Researcher: The surface this minibinder covers, on a recombinase from Synechococcales, is made of several helical stretches and a loop, with aromatic and charged side chains around a methionine.

The target sequence is MLDDESEYDKRCQQIRQENAALLGEFSHWLKKAGLGAATIRSHCTNLDFYLNHFLLYADLLTPADGVSCVGEFLGDWFIHKAMWSNKTTVKANATSLKKFYGFMAERGLIKPEEFTSLKQQIKDELPDWLDAVKRYNNPDADLLEDGWPI

The 65-residue binder starts as SVVRKFLKRAGKSSREEAAYMLEDYLKYAKNPPEEDIEALKELLKKYFGFTEEELKKIEEEAAAN

Predicted complex (target, then binder):
């Protein structure tokens, strides 16, 4: 039997390979929907970060697991961990995630109610996520102790 | 600014995490200003001791996809 670290690495690599294949399918799905190449690349770049950096950061979460993690990502992790986070990129990532999980729901990879819940969450919480990234990026906030747990 | 975000994280970052801060910025930021890229590279040299060769490897990894 391989040790726990070796099993962890093998499973992580397997998930990364499956994520790459799924993103290829997503890219094709967007192309069939009529999106241009630059837009498709942008959505896939955003999803590559979500699926491979965020969902695999501490745990080995699959794309299906990730449908319930978007609030933690856009409301906290992305803001603190992505050097490029701002109101524009939060909005762009929210759009990409909605398209990706719509694709997954169409393929039966998540339940329709999970996609409906995600759409409602984005609608309800996006203003709060935009306020959070604005506050984090505000230079005046740096004059106060950065004592927030990470 | 990217310099601010770097400084917020630098005191709690390993050398490996700092390398990912640059690599991810290059890979995922849209049209990053050249001055921000250079500022990050200078901070990595100053606070983590990266050499020009190591920074070049990071840039190559970000471009390789």
């Amino acid at each position: 039997m391989l040790d726990d670290e070796s099993e962890y690495d093998k499973r992580c690599q397997q998930i990364r390979q499956e994520n790459a294949a799924l993103l290829g399918e997503f890219s094709h799905w967007l192309k069939k929907a009529g999106l241009g190449a630059a837009t498709i690349r942008s959505h896939c770049t955003n999803l590559d970060f979500y699926l491979n950096h965020f969902l695999l950061y501490a745990d080995l979460l699959t794309p299906a697991d990730g449908v319930s993690c978007v609030g933690e990502f856009l409301g906290d992790w992305f803001i603190h961990k992505a050097m490029w986070s701002n109101k524009t990129t939060v909005k762009a990532n929210a759009t990409s995630l909605k398209k990706f999980y719509g694709f997954m729901a169409e393929r039966g990879l998540i339940k329709p109610e999970e996609f409906t819940s995600l759409k409602q969450q984005i609608k309800d919480e996006l203003p709060d996520w935009l306020d959070a990234v604005k506050r984090y990026n505000n230079p005046d906030a740096d004059l106060l102790e950065d004592g927030w747990p990470i | 600014s990217v310099v601010r975000k770097f400084l917020k994280r630098a005191g709690k970052s390993s050398r490996e995490e700092a390398a990912y801060m640059l690599e991810d910025y290059l890979k995922y930021a849209k049209n990053p200003p050249e001055e921000d890229i250079e500022a990050l590279k200078e901070l990595l040299k100053k606070y983590f001791g990266f050499t020009e060769e190591e920074l070049k490897k990071i840039e190559e990894e970000a471009a390789a996809n």

How do they meet?

Modeller: The binder's first helix lies against target Met83 and the region from Tyr136 to Asp142. Its second helix covers target Phe49, His53 and Trp84, and its third also reaches Met83. All structures and effects here are computed predictions, with no laboratory measurement behind them. Each variant is compared with the parent, the best design so far.

Researcher: What does E23Y do in the second helix?

Modeller: Binder Glu23 has no steady target contact, and the variant is predicted to bind about as well as the parent, which stays. The tyrosine only grazes target His53, probably too lightly to matter.

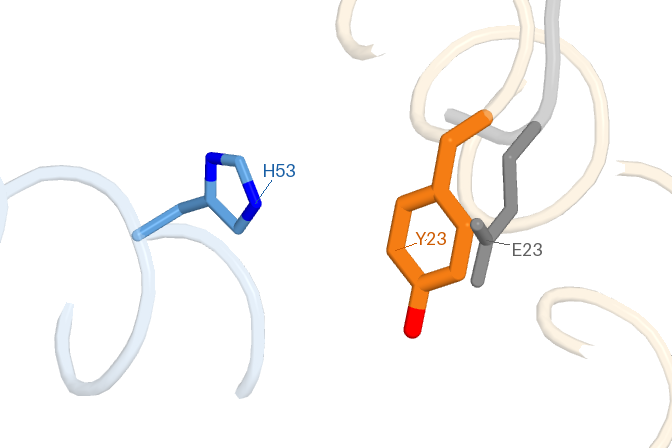
E23Y near target His53, with the old side chain gray, the new one orange and target residues blue. Only one of the repeated predictions is pictured each time, with dashes for its possible hydrogen bonds; a bond that most other predictions lack is treated as absent in the text.

Researcher: And K5H, in the first helix?

Modeller: Binder Lys5 rests against target Met83 and Tyr136 and hydrogen-bonds to Ser85 and Asn137. This variant is predicted to bind worse. Histidine only touches Asn137, suggesting that its short, rigid side chain cannot span the same partners.

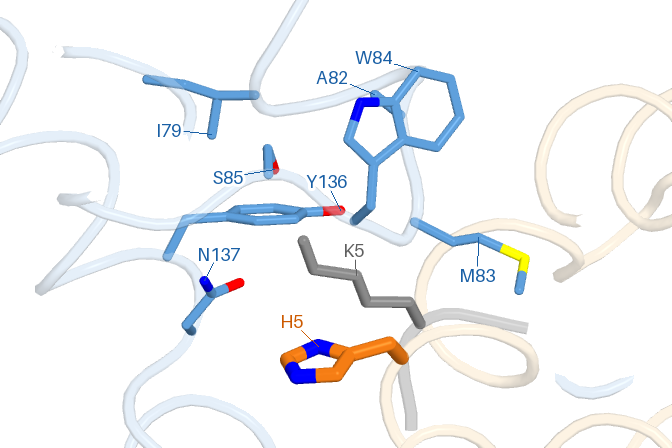
K5H among target Met83, Ser85, Tyr136 and Asn137.

Researcher: What about K30Y, in the loop after the second helix?

Modeller: Binder Lys30 just brushes target Ser42. Predicted binding is essentially unchanged, so the parent stays. Tyrosine finds no lasting contact, and there was apparently little to lose.

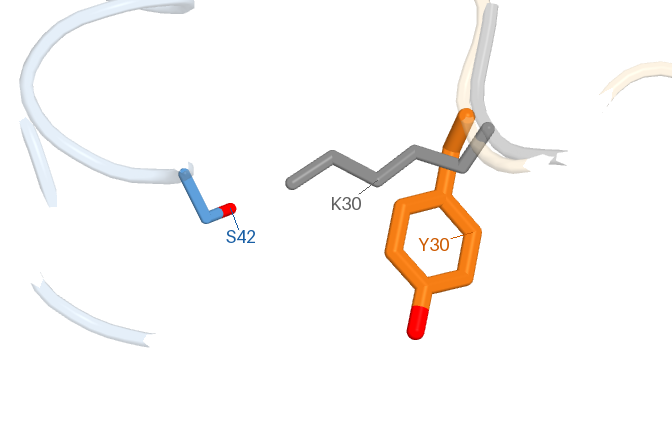
K30Y near target Ser42.

Researcher: And K30R at the same position?

Modeller: Again replacing the lysine that skims target Ser42, this variant is predicted to bind much like the parent and is not kept. Arginine hydrogen-bonds to Ser42, but such a peripheral bond may gain little over bonding to water.

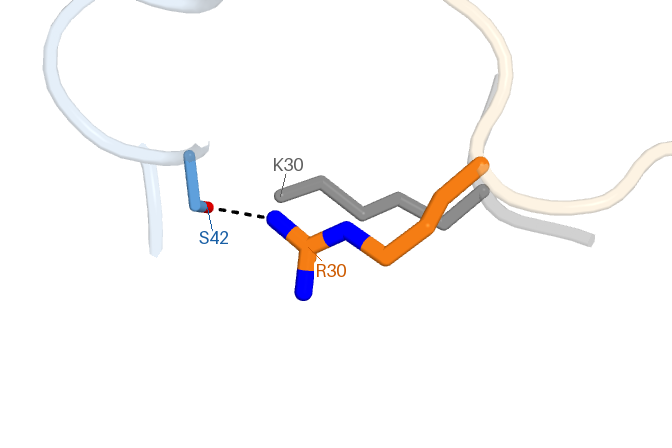
K30R near target Ser42.

Researcher: How does K5V fare?

Modeller: It removes the binder lysine linking target Met83 and Ser85 with Tyr136 and Asn137, and is predicted to bind far worse. No reliable bound arrangement emerges. Valine, like histidine, lacks lysine's reach and terminal amine, which probably explains both losses.

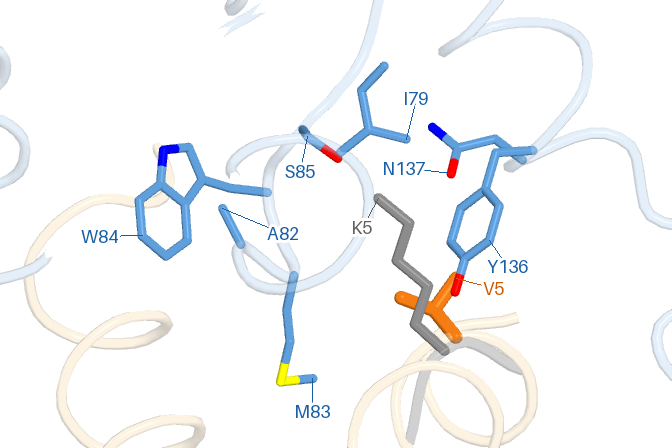
K5V among target Met83, Ser85, Tyr136 and Asn137.

Researcher: What happens with L40K, in the third helix?

Modeller: Binder Leu40 sits against target Met83. With lysine there, the design is predicted to bind far worse, and its placement is uncertain. A charge in this greasy spot may disturb the interface or the binder's own core.

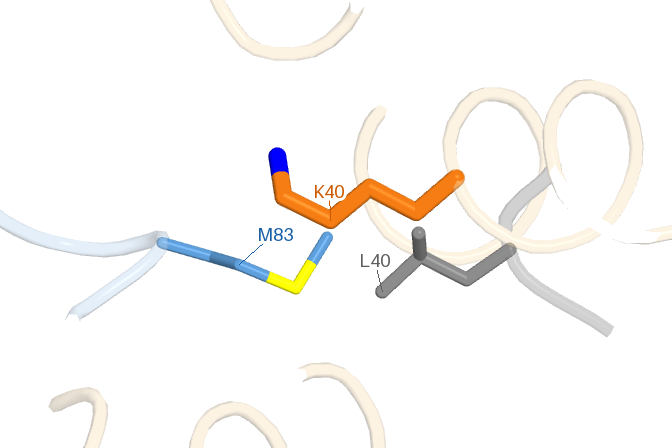
L40K beside target Met83.

Researcher: And K8I, in the first helix?

Modeller: Binder Lys8 lies along target Tyr136, hydrogen-bonds to its backbone and forms a salt bridge with Asp142. The variant is predicted to bind far worse, with no trustworthy complex to inspect. Isoleucine can make neither polar interaction, a plausible cause.

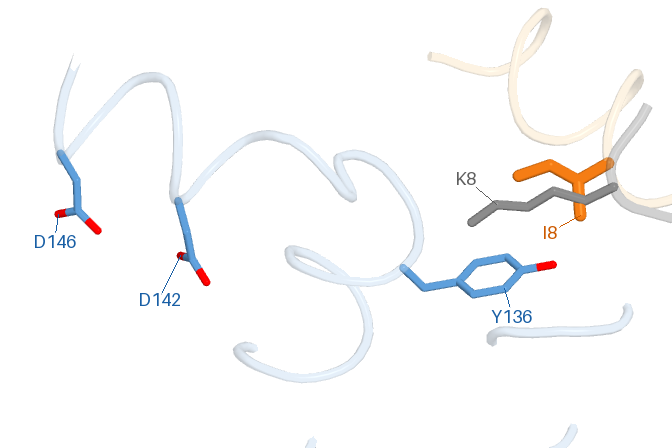
K8I near target Tyr136, Asp142 and Asp146.

Researcher: What does Y25D do?

Modeller: Tyr25, in the binder's second helix, covers target Met83 and Trp84. The aspartate variant is predicted to bind far worse and cannot be placed with confidence. A small, charged group is presumably a poor partner for these hydrophobic side chains.

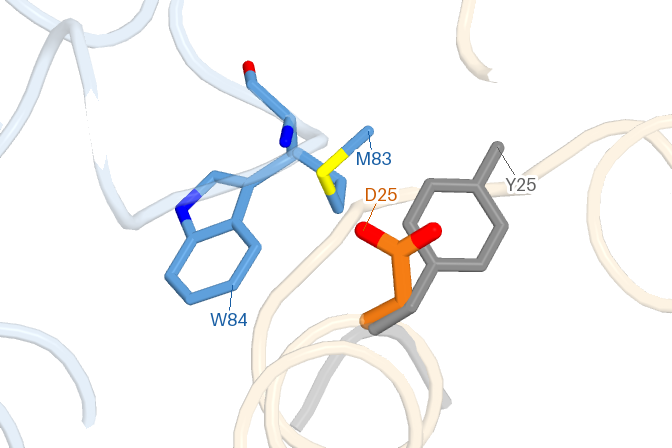
Y25D beside target Met83 and Trp84.

Researcher: How about R4V, in the first helix?

Modeller: Binder Arg4 hydrogen-bonds to the target backbone from Tyr136 to Asn138, touches Asn137 and Pro139, and pairs with Asp142. The variant is predicted to bind about equally well, and the parent stays. Valine retains only the Pro139 contact, while binder Arg9 gains backbone bonds to target Ile79 and Ala82. Those may compensate, or Arg4 may contribute less than its contacts suggest.

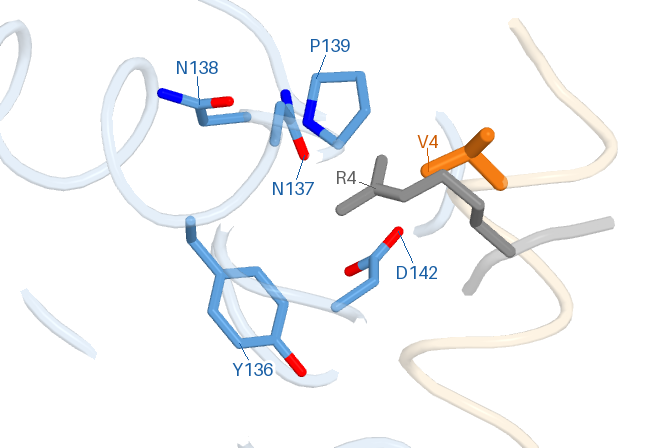
R4V near target Tyr136, Asn137, Pro139 and Asp142.

Researcher: And Y28W, in the second helix?

Modeller: Binder Tyr28 nestles among target Thr45, Asp48, Phe49, His53 and Trp84, hydrogen-bonding to Asp48 and His53. With tryptophan, the design is predicted to bind worse and has no dependable position on the target. The larger ring probably fits poorly, and it lacks tyrosine's hydroxyl.

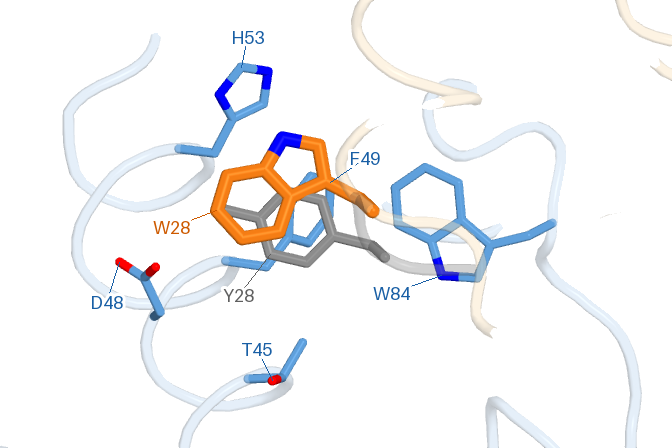
Y28W among target Thr45, Asp48, Phe49, His53 and Trp84.

Researcher: What comes of F6M?

Modeller: Phe6, in the binder's first helix, touches target Met83. This variant is predicted to bind worse, and its contacts are uncertain. Methionine is also hydrophobic, so the ring's shape or rigidity may be what counts.

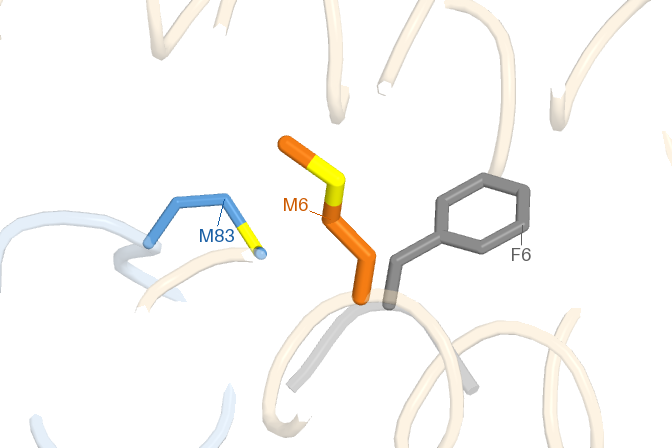
F6M beside target Met83.

Researcher: And D24T, in the second helix?

Modeller: Binder Asp24 leans on target Trp84. The variant is predicted to bind better and becomes the parent. Threonine keeps that contact, while binder Arg9 gains contacts with target Ile79, His80 and Ala82, and binder Val2 and Lys5 leave target Met83. Arg9 shifts similarly in R4V without a net gain, so the likelier reason is that a neutral, partly hydrophobic side chain suits this aromatic surface better than a carboxylate.

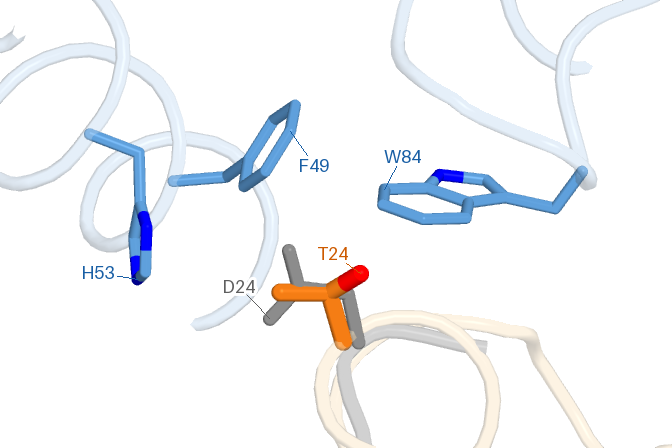
D24T near target Phe49, His53 and Trp84.

Researcher: With Thr24 in the binder, what does K8Y do?

Modeller: Binder Lys8 still engages target Tyr136 and Asp142, and the variant is predicted to bind worse. Tyrosine lies against target Tyr136 and Leu143 but makes neither the backbone bond nor the salt bridge, and binder Arg4 also loses Asp142. Together with K8I, this suggests that hydrophobic contact cannot replace the amine.

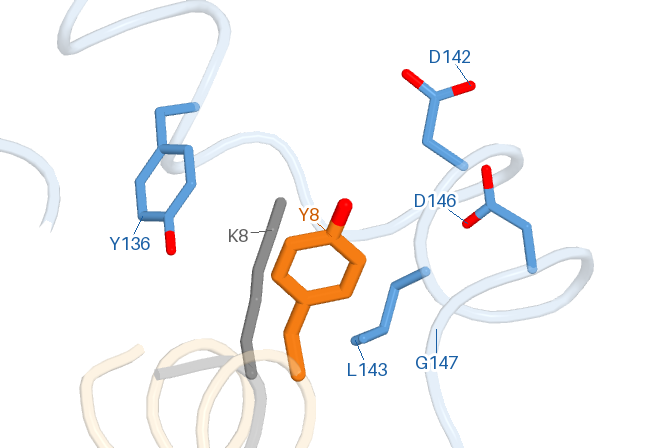
K8Y near target Tyr136, Asp142 and Leu143.

Researcher: What about Y28T?

Modeller: Binder Tyr28 fills the site by target Phe49 and Trp84 and bonds to Asp48 and His53. The threonine variant is predicted to bind far worse, with no convincing docked arrangement. Its hydroxyl probably falls short. Given Y28W too, the site seems to need tyrosine's particular combination of ring and hydroxyl.

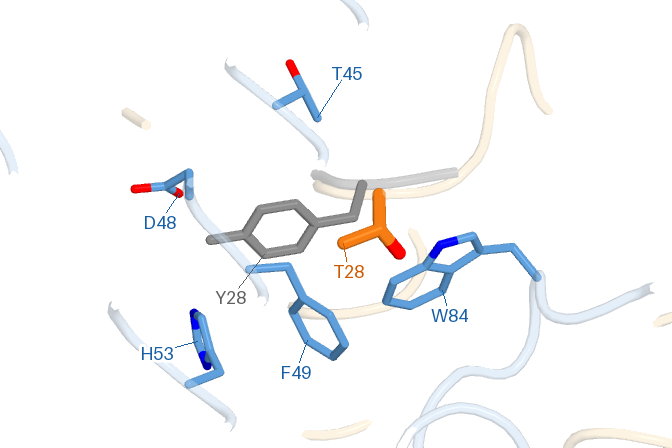
Y28T, overlaid on the parent's pose, among target Asp48, Phe49, His53 and Trp84.

Researcher: And A29W, in the adjoining loop?

Modeller: Binder Ala29 touches target Trp84. The design is predicted to bind worse with tryptophan, although the new ring reaches both Met83 and Trp84. The contacts do not explain this; perhaps the bulk strains the binder's loop.

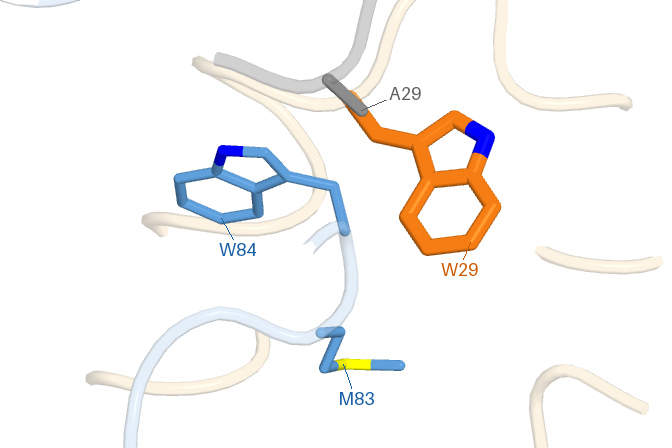
A29W beside target Met83 and Trp84.

Researcher: How does Y25N turn out?

Modeller: In this parent, binder Tyr25 rests on target Met83. The variant is predicted to bind far worse, and where it sits is unclear. Since asparagine is neutral, losing the large ring explains both this and Y25D more plausibly than charge does.

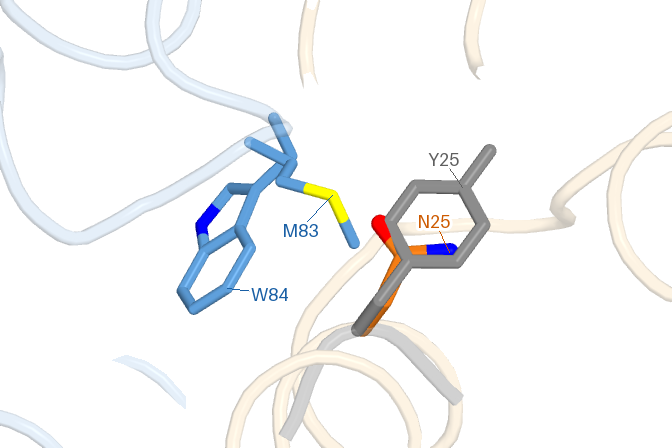
Y25N beside target Met83 and Trp84.

Researcher: What does F6Y change?

Modeller: It adds a hydroxyl to binder Phe6, which contacts target Met83, and the variant is predicted to bind worse. The ring still meets Met83, but a salt bridge between binder Glu17 and target Lys81 disappears. As with methionine, a small change in shape may unsettle the binder's packing.

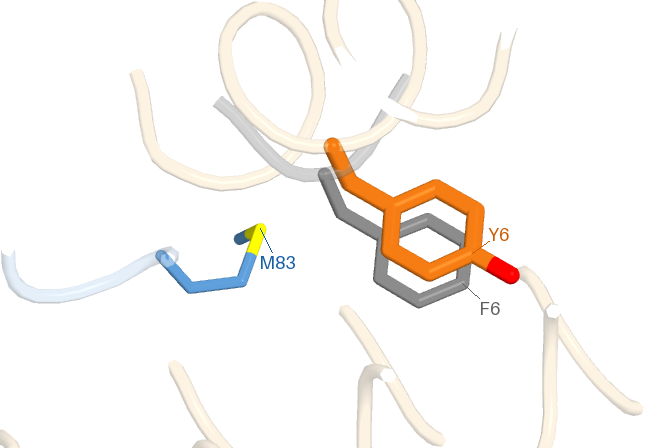
F6Y beside target Met83.

Researcher: And Y20W, in the second helix?

Modeller: In the parent, binder Tyr20 touches and hydrogen-bonds to target His53. This variant is predicted to bind far better and becomes the parent. Tryptophan keeps both interactions and also reaches target Phe49, Trp77 and Lys81. Its broader ring probably fills an aromatic hollow while still offering a hydrogen-bond donor. Elsewhere, binder Lys5 takes over Arg9's backbone bonds to target Ile79 and Ala82.

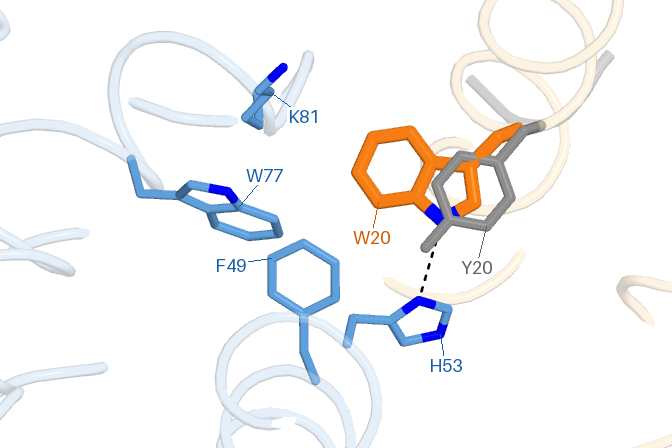
Y20W among target Phe49, His53, Trp77 and Lys81.

Researcher: What about E17L, one helical turn away?

Modeller: Binder Glu17 forms a salt bridge with target Lys81. With leucine, the design is predicted to bind far worse. The new side chain has no stable target contact, and the first helix's contacts rearrange. Losing the charge pair is the likely cause.

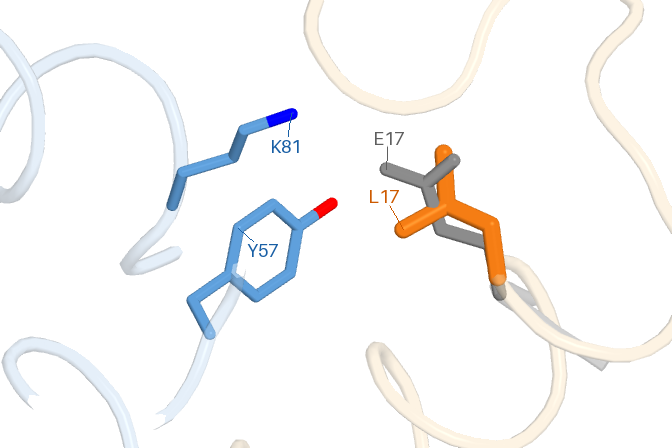
E17L near target Tyr57 and Lys81.

Researcher: Which design is best overall?

Modeller: The one carrying D24T and Y20W, which has a confidently modelled interface and is predicted to bind far better than the start.

Its sequence is SVVRKFLKRAGKSSREEAAWMLETYLKYAKNPPEEDIEALKELLKKYFGFTEEELKKIEEEAAAN

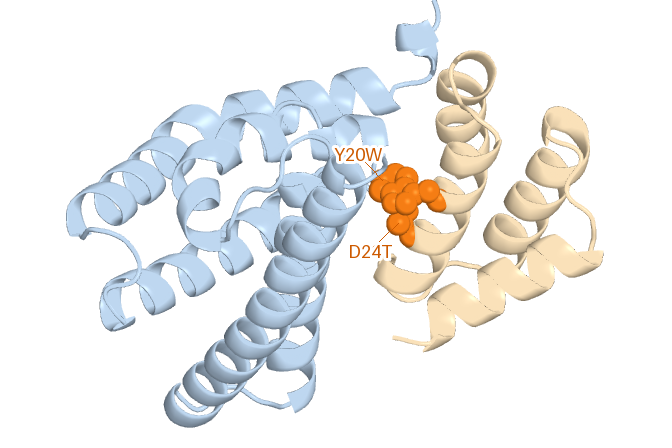
The final complex, with the target pale blue, the binder pale orange and the D24T and Y20W side chains as orange spheres.

Researcher: So what does this target want from a binder?

Modeller: The predictions favor an aromatic face on the binder's second helix: Trp20 against target Phe49, His53 and Trp77, Tyr25 over target Met83 and Trp84, and Tyr28 bonding to target Asp48 and His53. Among these rings, binder position 24 does better with threonine than aspartate. Around them, the favored side chains are charged: binder Lys5 for target Ser85 and Asn137, Lys8 for target Asp142, and Glu17 for target Lys81.

They also favor keeping binder Ala29 small and retaining Phe6 and Leu40, which may support the fold, as neither is part of the final interface. Binder positions 4, 23 and 30 tolerate the substitutions tried. The changes to avoid, by these predictions, are shrinking the interface tyrosines, enlarging Tyr28, putting a charge at Leu40, or trading Lys5, Lys8 or Glu17 for uncharged side chains.